User: The target is a bacterial acylphosphatase.

Target sequence: MNKRLKITIEGEVQGVSFRYYAKAEADSLGLQGYIKNLPDGSVYVEVEGSDNALSKFVTWCHDGPKHAQVREINVDSVSELKGFKEFEIQFQ

Starting antibody Fv, numbered sequentially along each chain: VH: QVQLVQSGAEVKKPGASVKVSCKASGYDFTYNPLNWMRQAPGQGLEWMGWIVLQKGNTKYADKFQGRVTFTLDTSISTAYMELSRLRSDDTAVYYCARFRFQAEGATSYWGQGTLVTVSS VL: DVVMTQSPLSLPVTLGQPASISCRSSQSLRPSNGSSYLHWYLQKPGQSPQLLIYKASNRASGVPDRFSGSGSGTDFTLKISRVEAEDVGVYYCMQSLPFTRTFGQGTKLEIK

Co-folded model of the target and the binder:
């Protein structure tokens, strides 16, 4: 059964291509959703898929790309889906 | 709708163990740490550690290392804290809590507390 | 280990007057160019603690705007612009630098 995660990623995570590599990871796992930078310097993700794919994605987020320093992640799990059709990078 | 409901008060003798439960509703232990704290009578809050399932991982505060064990039973959405070799200065109210420090909906969810009394 | 020191430990206040609580950490709670990982809680009599301020200066959901936090690094302040009867309780600061948590000793606020 698919579910939706709302993920907030804190640390040195903006300006390190986090969103680019996160999209590549999400696409390889067959996940849909979006990722954006927040004004407070964090990165926000909504992502939908199977439990297994979501778990792999969250594990990747803990490490992030090579130049990122991830200090904390918050994850909210929601059973209601939004029905995203792709994983996209949002800029606002 | 996140709720954390803890097991009832316990009276123990020195040297025994106690196991406090924390049942969650509206919350998934998989991705976010569940914290344990205690508060001795008339004293401040003391962090004991946390557990998160996603990494199968625990962190214990140094003071409790070797005496405390955190476990999860995801089938019944329940976390447990077991403290062994109890002493009278372990008398306290024990809390489970989830901390959320994110801009959208920052809050914390605490259990109601479980009084553990250790007396001879 | 990070040590958190609050002052005062007891704070009697006249209803409607301002109140101020200080918190100091033994080491910086601000990672390079980031937010300070310092939070304020209120424990009302007979209740579990509730979050007031997160990351030094941000009000938690549902917290009235008479509560404000300030400070960075090692020195932090919680202010209540006008104390109300419902504000009675013990105030705690807490640090949340990865991967530990530490509470201050608490400040008991009471109405004179």
């Amino acid at each position: 059964m698919n579910k939706r995660l709302k993920i907030t990623i804190e640390g040195e995570v903006q300006g390190v291509s986090f969103r680019y590599y996160a999209k590549a990871e999400a696409d390889s796992l067959g996940l849909q959703g979006y990722i954006k930078n927040l004004p407070d310097g964090s990165v926000y993700v909504e992502v939908e898929g199977s439990d297994n794919a979501l778990s792999k994605f969250v594990t990747w987020c803990h490490d992030g790309p090579k130049h990122a320093q991830v200090r904390e992640i918050n994850v909210d799990s929601v059973s209601e889906l939004k029905g995203f059709k792709e994983f996209e990078i949002q800029f606002q | 709708q996140v709720q954390l409901v803890q097991s009832g008060a316990e009276v123990k003798k020195p040297g025994a163990s106690v196991k406090v439960s924390c049942k969650a509703s509206g919350y998934d232990f998989t991705y976010n740490p569940l914290n344990w704290m205690r508060q001795a009578p008339g004293q401040g809050l003391e962090w004991m550690g946390w557990i998160v399932l996603q990494k199968g991982n625990t962190k214990y505060a140094d003071k409790f290392q070797g005496r405390v064990t955190f476990t999860l039973d995801t089938s019944i959405s329940t976390a447990y804290m077991e403290l062994s070799r109890l002493r009278s200065d372990d008398t306290a109210v024990y809390y489970c809590a989830r901390f959320r420090f994110q801009a959208e909906g920052a809050t914390s969810y605490w259990g109601q507390g479980t009084l553990v009394t250790v007396s001879s | 280990d990070v040590v958190m020191t609050q002052s005062p430990l007891s704070l009697p206040v006249t209803l409607g007057q301002p109140a101020s609580i200080s918190c100091r950490s033994s080491q910086s709670l601000r990672p390079s160019n980031g937010s300070s990982y310092l939070h304020w809680y209120l424990q009302k009599p007979g209740q579990s603690p509730q979050l007031l301020i997160y990351k030094a200066s941000n009000r938690a959901s549902g917290v009235p705007d008479r509560f404000s936090g300030s400070g960075s690094g090692t020195d932090f302040t919680l202010k209540i612009s006008r104390v109300e009867a419902e504000d009675v309780g013990v105030y705690y600061c807490m640090q949340s630098l990865p991967f530990t948590r530490t509470f201050g000793q608490g400040t008991k606020l009471e109405i004179k």

Advisor: Every structure and effect on binding described here is predicted by computation, not measured.

User: With H: and L: marking the binder's heavy and light chains, and target residues unprefixed, what does H:P33Y+H:Q54V do? H:P33 has no consistent contact, and H:Q54 hydrogen-bonds to T59.

Advisor: The modelled interaction gets much stronger, and this mutant becomes the parent sequence. The binder shifts: H:Y33 hydrogen-bonds to H62 and rests against H62 and E72, while H:V54 meets V58, T59 and H62. Covering this helix probably helps, though neither edit is tested alone.

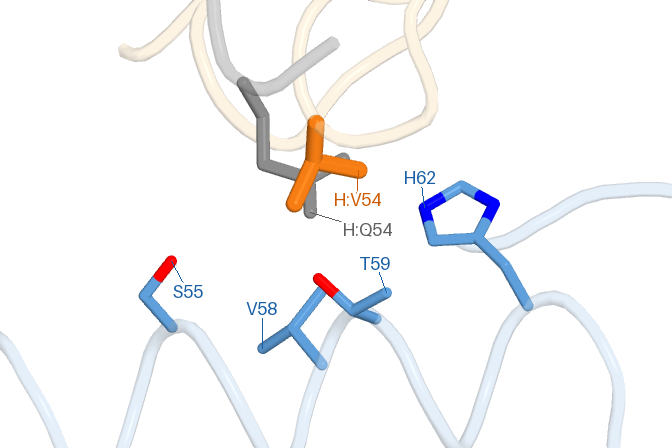
H:Q54V with S55, V58, T59 and H62, showing the old side chain gray, the new one orange and target residues blue. The close-ups each come from a single predicted structure, whose polar contacts are dashed; a bond that most other predictions lack is treated as absent in the text.

User: What about H:V54H+H:Q102I+L:P98D? H:V54 lies against the helix, H:Q102 hydrogen-bonds to T8, D76 and the K6 backbone, and L:P98 grazes R71.

Advisor: The modelled interaction hardly changes, so the parent sequence stays. H:H54 contacts T59 and H62, H:I102 contacts T8 and N74, and L:D98 forms a salt bridge with R71, perhaps offsetting the lost hydrogen bonds.

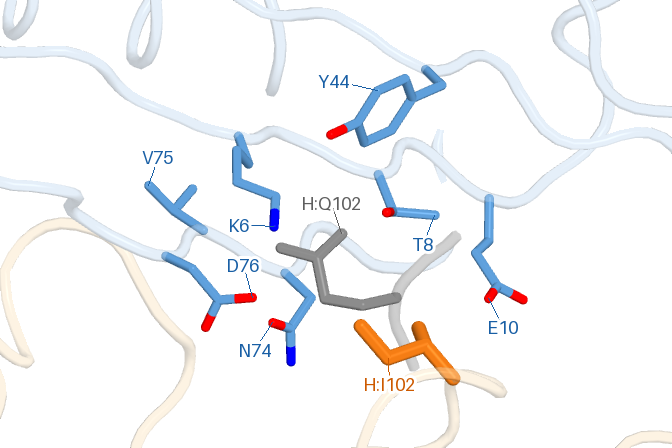
H:Q102I with K6, T8, N74 and D76.

User: And H:F99N+L:Y37L? H:F99 brushes E72 and N74, while L:Y37 hydrogen-bonds to E10 and the G11 backbone.

Advisor: This makes the modelled interaction much weaker. The binder cannot be placed reliably, so there are no new contacts to interpret.

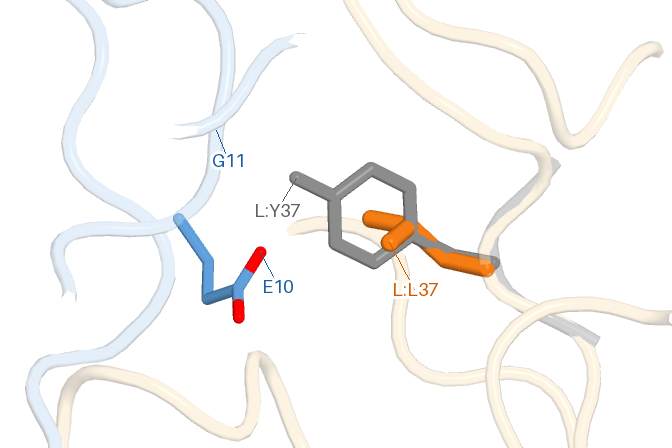
L:Y37L overlaid on the parent's pose, with E10 and G11.

User: How does H:R98S+L:S32R fare? H:R98 pairs with D76 and hydrogen-bonds to the V75 backbone; L:S32 hydrogen-bonds to E12.

Advisor: The modelled interaction gets weaker. L:R32 gains a salt bridge with E12, but H:S98 has no lasting contact. Serine is probably too short to replace arginine's hold on the target strand.

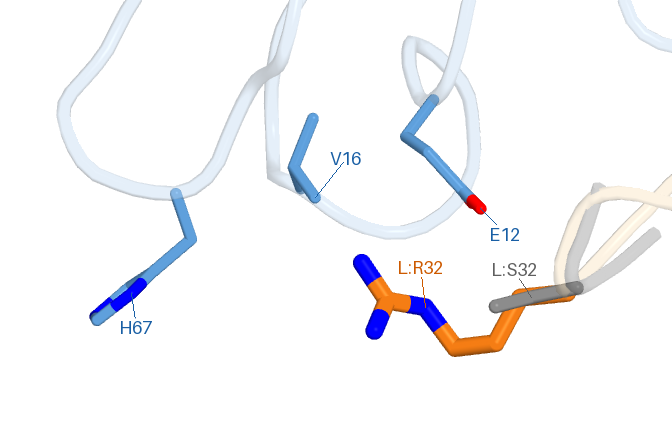
L:S32R with E12, V16 and H67.

User: What happens with H:F101L+H:Q102S? H:F101 makes a backbone hydrogen bond to N74, and H:Q102 bonds to K6, T8 and D76.

Advisor: The modelled interaction stays about level. H:L101 leans on E10, while H:S102 only skims T8, N74 and D76, suggesting that glutamine's hydrogen bonds are dispensable.

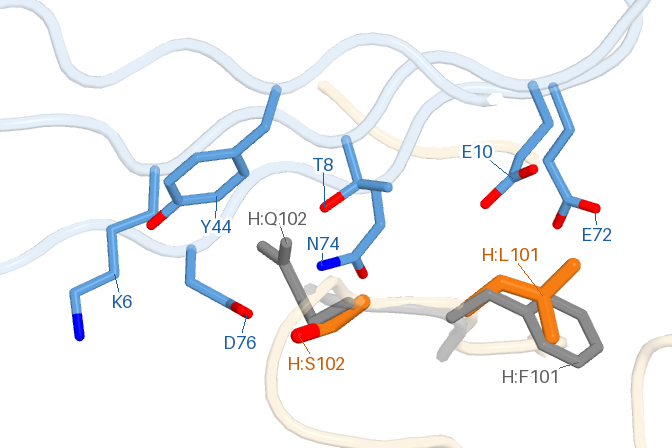
H:F101L+H:Q102S with T8, E10, N74 and D76.

User: What of H:Y31M+H:R98L+L:K55H? H:Y31 sits against L5, S55, V58 and V75, H:R98 holds V75 and D76, and L:K55 pairs with E10 and D40.

Advisor: A much weaker modelled interaction results, with no dependable placement. Removing two positive charges that face acidic residues may be responsible, as may losing the ring.

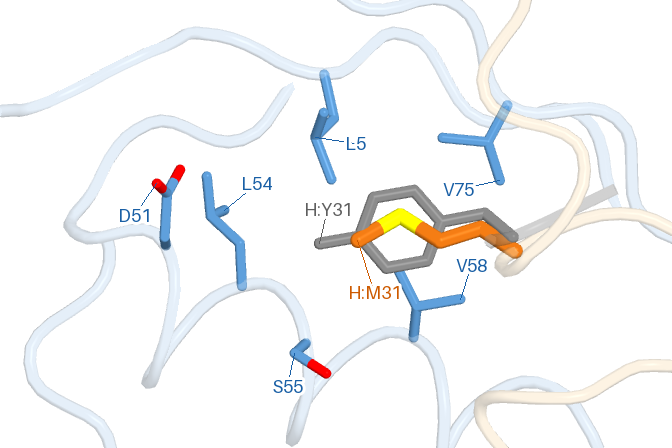
H:Y31M with L5, S55, V58 and V75.

User: And H:K55I+H:Q102T+L:S96R? H:K55 touches H62 and pairs with D63, H:Q102 bonds to K6, T8 and D76, and L:S96 has no regular partner.

Advisor: The modelled interaction gets stronger, making this the parent sequence. L:R96 forms salt bridges with E10 and E72, H:I55 lies against T59 and H62, and H:T102 meets N74. A positive charge between two glutamates plausibly helps, though its share is not isolated.

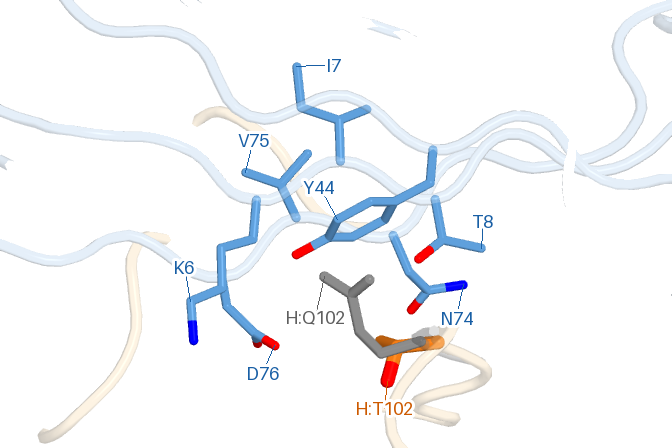
H:Q102T with K6, T8, N74 and D76.

User: What does H:V54E+H:F99I do? H:V54 now lightly touches S55, V58, T59 and H62, and H:F99 still brushes E72 and N74.

Advisor: It greatly weakens the modelled interaction and leaves the pose uncertain. A charge near V58 may be costly, or branched isoleucine may fit the CDR-H3 loop poorly.

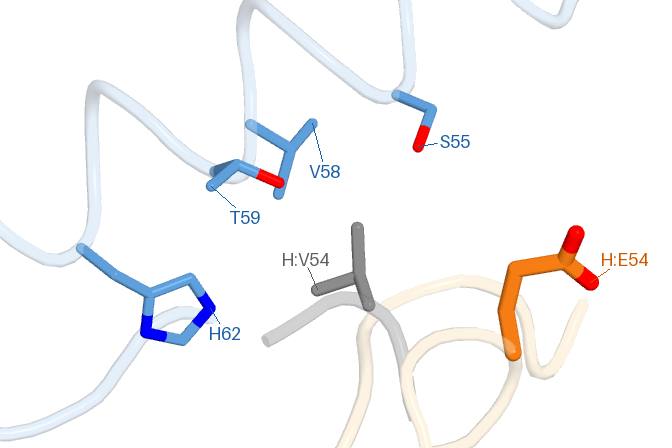
H:V54E overlaid on the parent's pose, with S55, V58, T59 and H62.

User: How about L:P31D+L:S35N, in CDR-L1? L:P31 grazes E12 and R71, and L:S35 just reaches D40.

Advisor: The modelled interaction strengthens, and both edits join the parent sequence. L:N35 hydrogen-bonds to the D40 backbone, while L:D31 only skims R71. Asparagine's longer reach may explain the gain, although the aspartate could contribute.

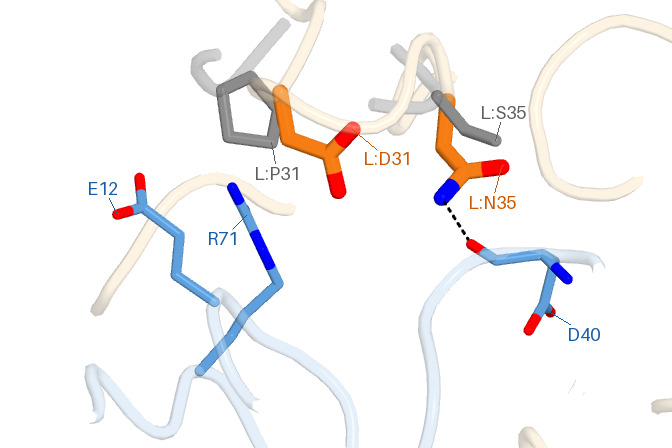
L:P31D+L:S35N with E12, D40 and R71.

User: And H:F99K+L:D31E? Both existing residues make only glancing contact, H:F99 with E72 and N74, and L:D31 with R71.

Advisor: The modelled interaction gets far weaker, despite salt bridges from H:K99 to E72 and L:E31 to R71. L:E31 also approaches the like-charged E12, and H:A103 loses its contacts with T8 and Y44. Repulsion and a disturbed CDR-H3 may outweigh the new pairs.

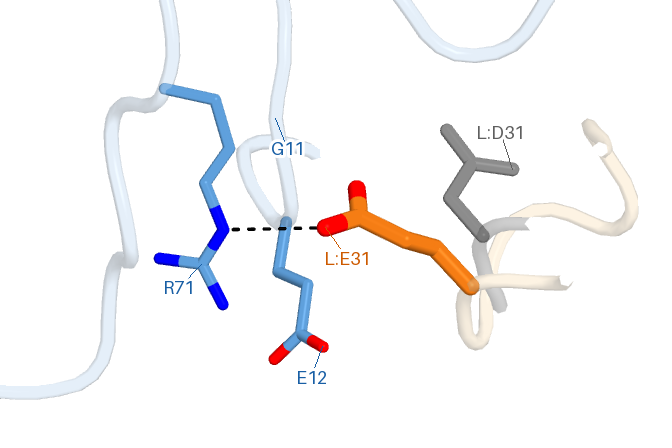
L:D31E with G11, E12 and R71.

User: What about H:N32Y+L:D31E? H:N32 rests on V75 and hydrogen-bonds to its backbone, while L:D31 skims R71.

Advisor: The modelled interaction weakens sharply, and no trustworthy pose emerges. Tyrosine may be too bulky beside V75, but L:D31E, shared with the previous mutant, is also suspect.

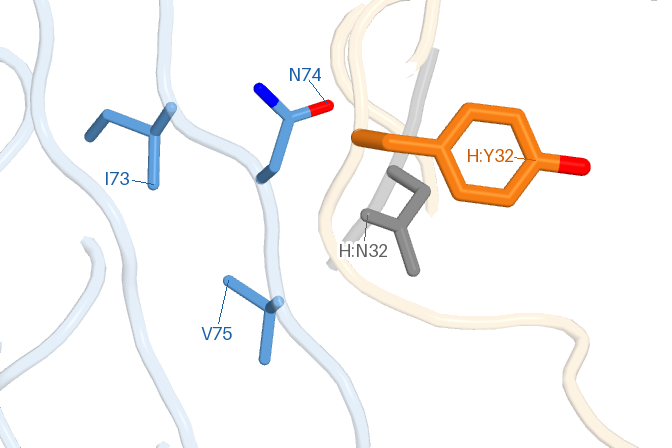
H:N32Y with I73, N74 and V75.

User: How does L:R96Y+L:R101K fare? Both CDR-L3 arginines pair with E72; L:R96 also pairs with E10 and makes a backbone hydrogen bond to R71.

Advisor: Its modelled interaction is much weaker. L:Y96 lies against E72, and L:K101 scarcely reaches it. The lost salt bridges are the likely cause, since even lysine fails to keep its pairing.

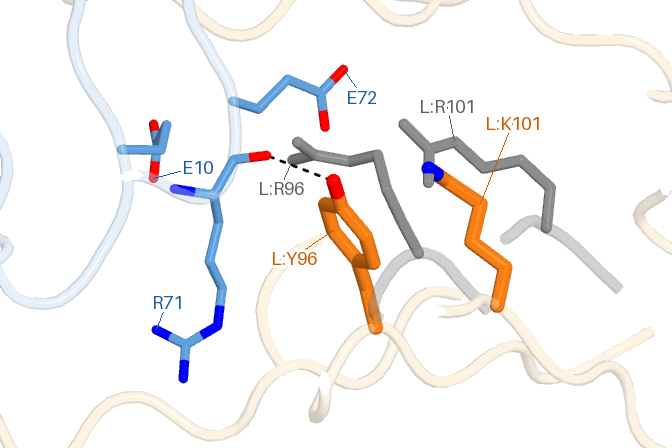
L:R96Y+L:R101K with E10, R71 and E72.

User: And H:F99L+L:Y37D? H:F99 brushes E72 and N74, and L:Y37 now rests against R71.

Advisor: There is little change in the modelled interaction, so neither edit is kept. H:L99 retains the light contacts, and both L:D37 and L:D31 form salt bridges with R71. These may compensate for L:R96 and L:P98 losing their hold on R71.

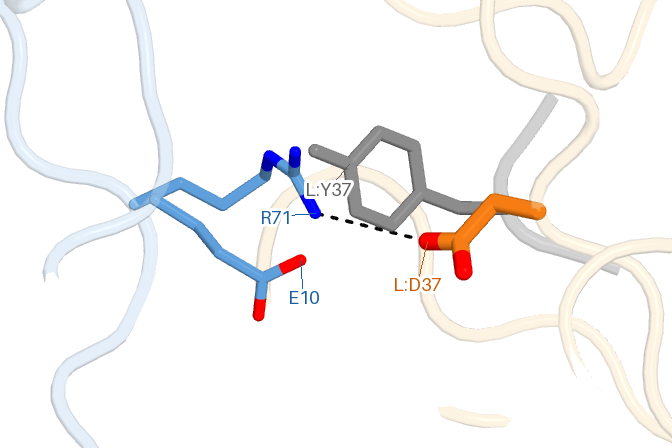
L:Y37D with E10 and R71.

User: What happens with H:R100F+H:E104S? H:R100 pairs with D76, while H:E104 pairs with K6 but sits near the negative D76.

Advisor: The modelled interaction gets weaker. H:F100 meets N74, H:S104 finds no stable partner, and H:R98 also loses its salt bridge with D76. Giving up these charge pairs probably costs more than the ring adds.

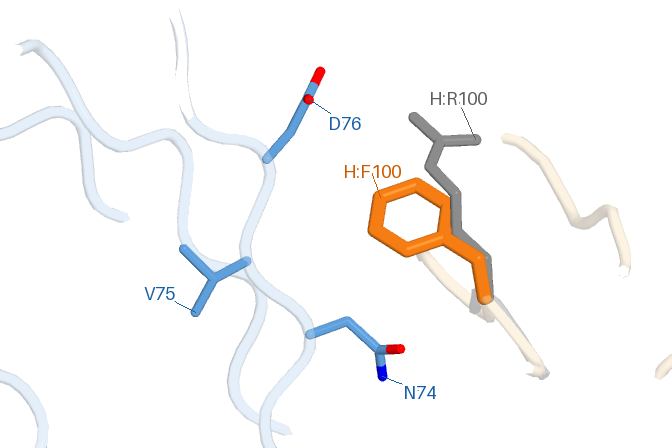
H:R100F with N74, V75 and D76.

User: What of H:Y31W+L:Y37D? H:Y31 covers L5, S55, V58 and V75, and L:Y37 leans on R71.

Advisor: This mutant weakens the modelled interaction. H:W31 keeps those contacts and adds L54, but L:D37 only grazes R71 this time, and backbone hydrogen bonds to N74 and R71 disappear. The larger ring may nudge the other loops out of position.

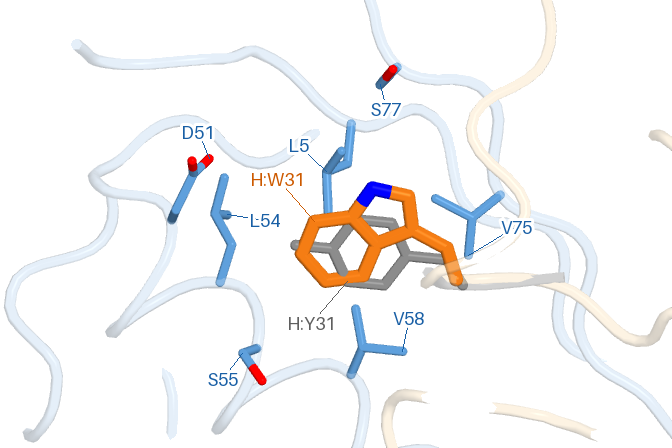
H:Y31W with L5, L54, S55, V58 and V75.

User: And H:Y31F+H:E104Y? H:Y31 covers that same patch, and H:E104 pairs with K6 near D76.

Advisor: The modelled interaction is essentially unchanged, and the parent sequence stays. H:F31 keeps the same partners, suggesting the hydroxyl is unnecessary. H:Y104 trades the salt bridge for contact with K6 and Y44 and a hydrogen bond to D76.

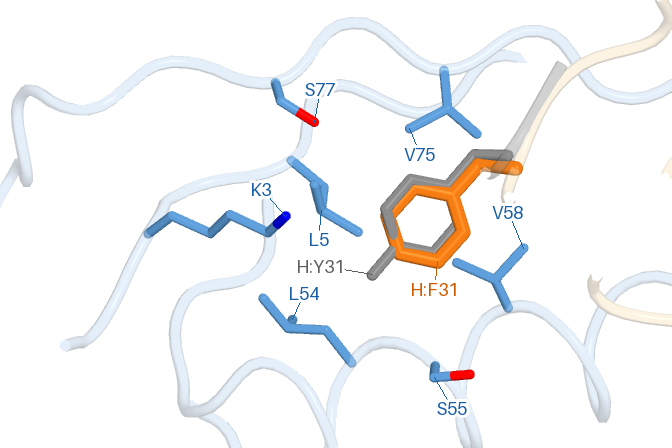
H:Y31F with L5, S55, V58 and V75.

User: What does H:F99H+H:F101S do? H:F99 brushes E72 and N74, and H:F101 makes a backbone hydrogen bond to N74.

Advisor: The modelled interaction becomes far weaker. H:H99 hardly reaches E72 and H:S101 hydrogen-bonds to E10, while the bonds from H:R98 to V75 and H:A103 to T8 vanish. H:F99's own target contacts explain little, so it may instead support the loop's shape.

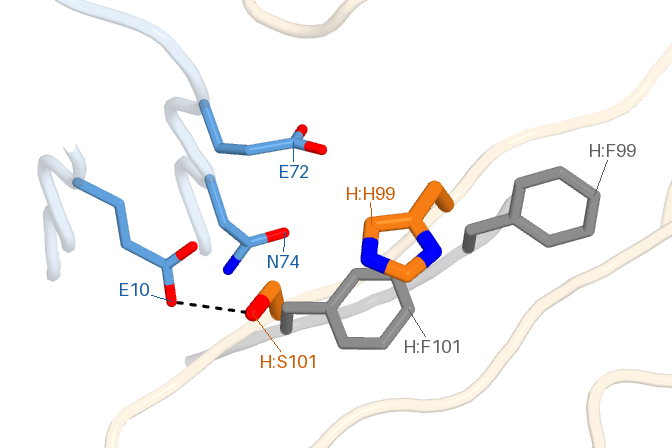
H:F99H+H:F101S with E10, E72 and N74.

User: Which design comes out best overall?

Advisor: The one carrying H:P33Y+H:Q54V+H:K55I+H:Q102T+L:P31D+L:S35N+L:S96R. Its modelled interaction is much stronger than the starting design's, and its interface is confidently predicted.

Final sequence: VH: QVQLVQSGAEVKKPGASVKVSCKASGYDFTYNYLNWMRQAPGQGLEWMGWIVLVIGNTKYADKFQGRVTFTLDTSISTAYMELSRLRSDDTAVYYCARFRFTAEGATSYWGQGTLVTVSS VL: DVVMTQSPLSLPVTLGQPASISCRSSQSLRDSNGNSYLHWYLQKPGQSPQLLIYKASNRASGVPDRFSGSGSGTDFTLKISRVEAEDVGVYYCMQRLPFTRTFGQGTKLEIK

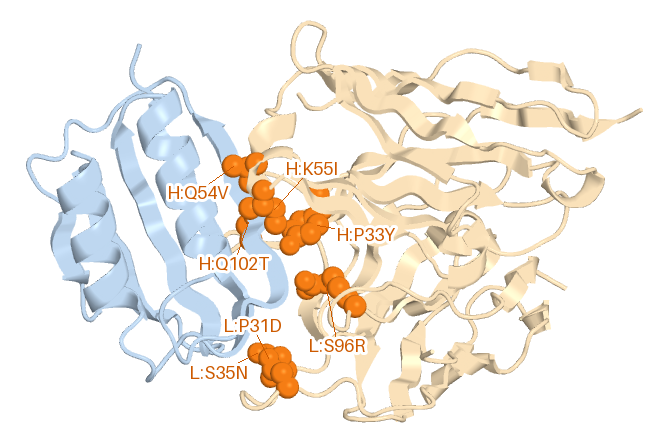
The final complex, with the target pale blue, the binder pale orange and changed side chains as orange spheres.

User: What does this target want from a binder?

Advisor: The predictions favor positive side chains facing its acidic residues: H:R98 and H:R100 at D76, L:R96 at E10 and E72, L:R101 at E72, and L:K55 at E10 and D40. They favor tyrosine or phenylalanine at H:31 over L5, V58 and V75, and H:Y33 with nonpolar H:V54 and H:I55 along the helix bearing T59 and H62. Asparagines at H:32 and L:35 supply hydrogen bonds to the target backbone. H:99 appears to suit phenylalanine or leucine, whereas H:102 tolerates several side chains.

They disfavor removing those positive charges, enlarging H:31 or H:32, placing glutamate at H:54 or L:31, and putting a polar residue or isoleucine at H:99. Every mutant combines edits, so these single-position preferences remain inferences. A new salt bridge does not ensure stronger predicted binding, especially when existing contacts are lost along the way.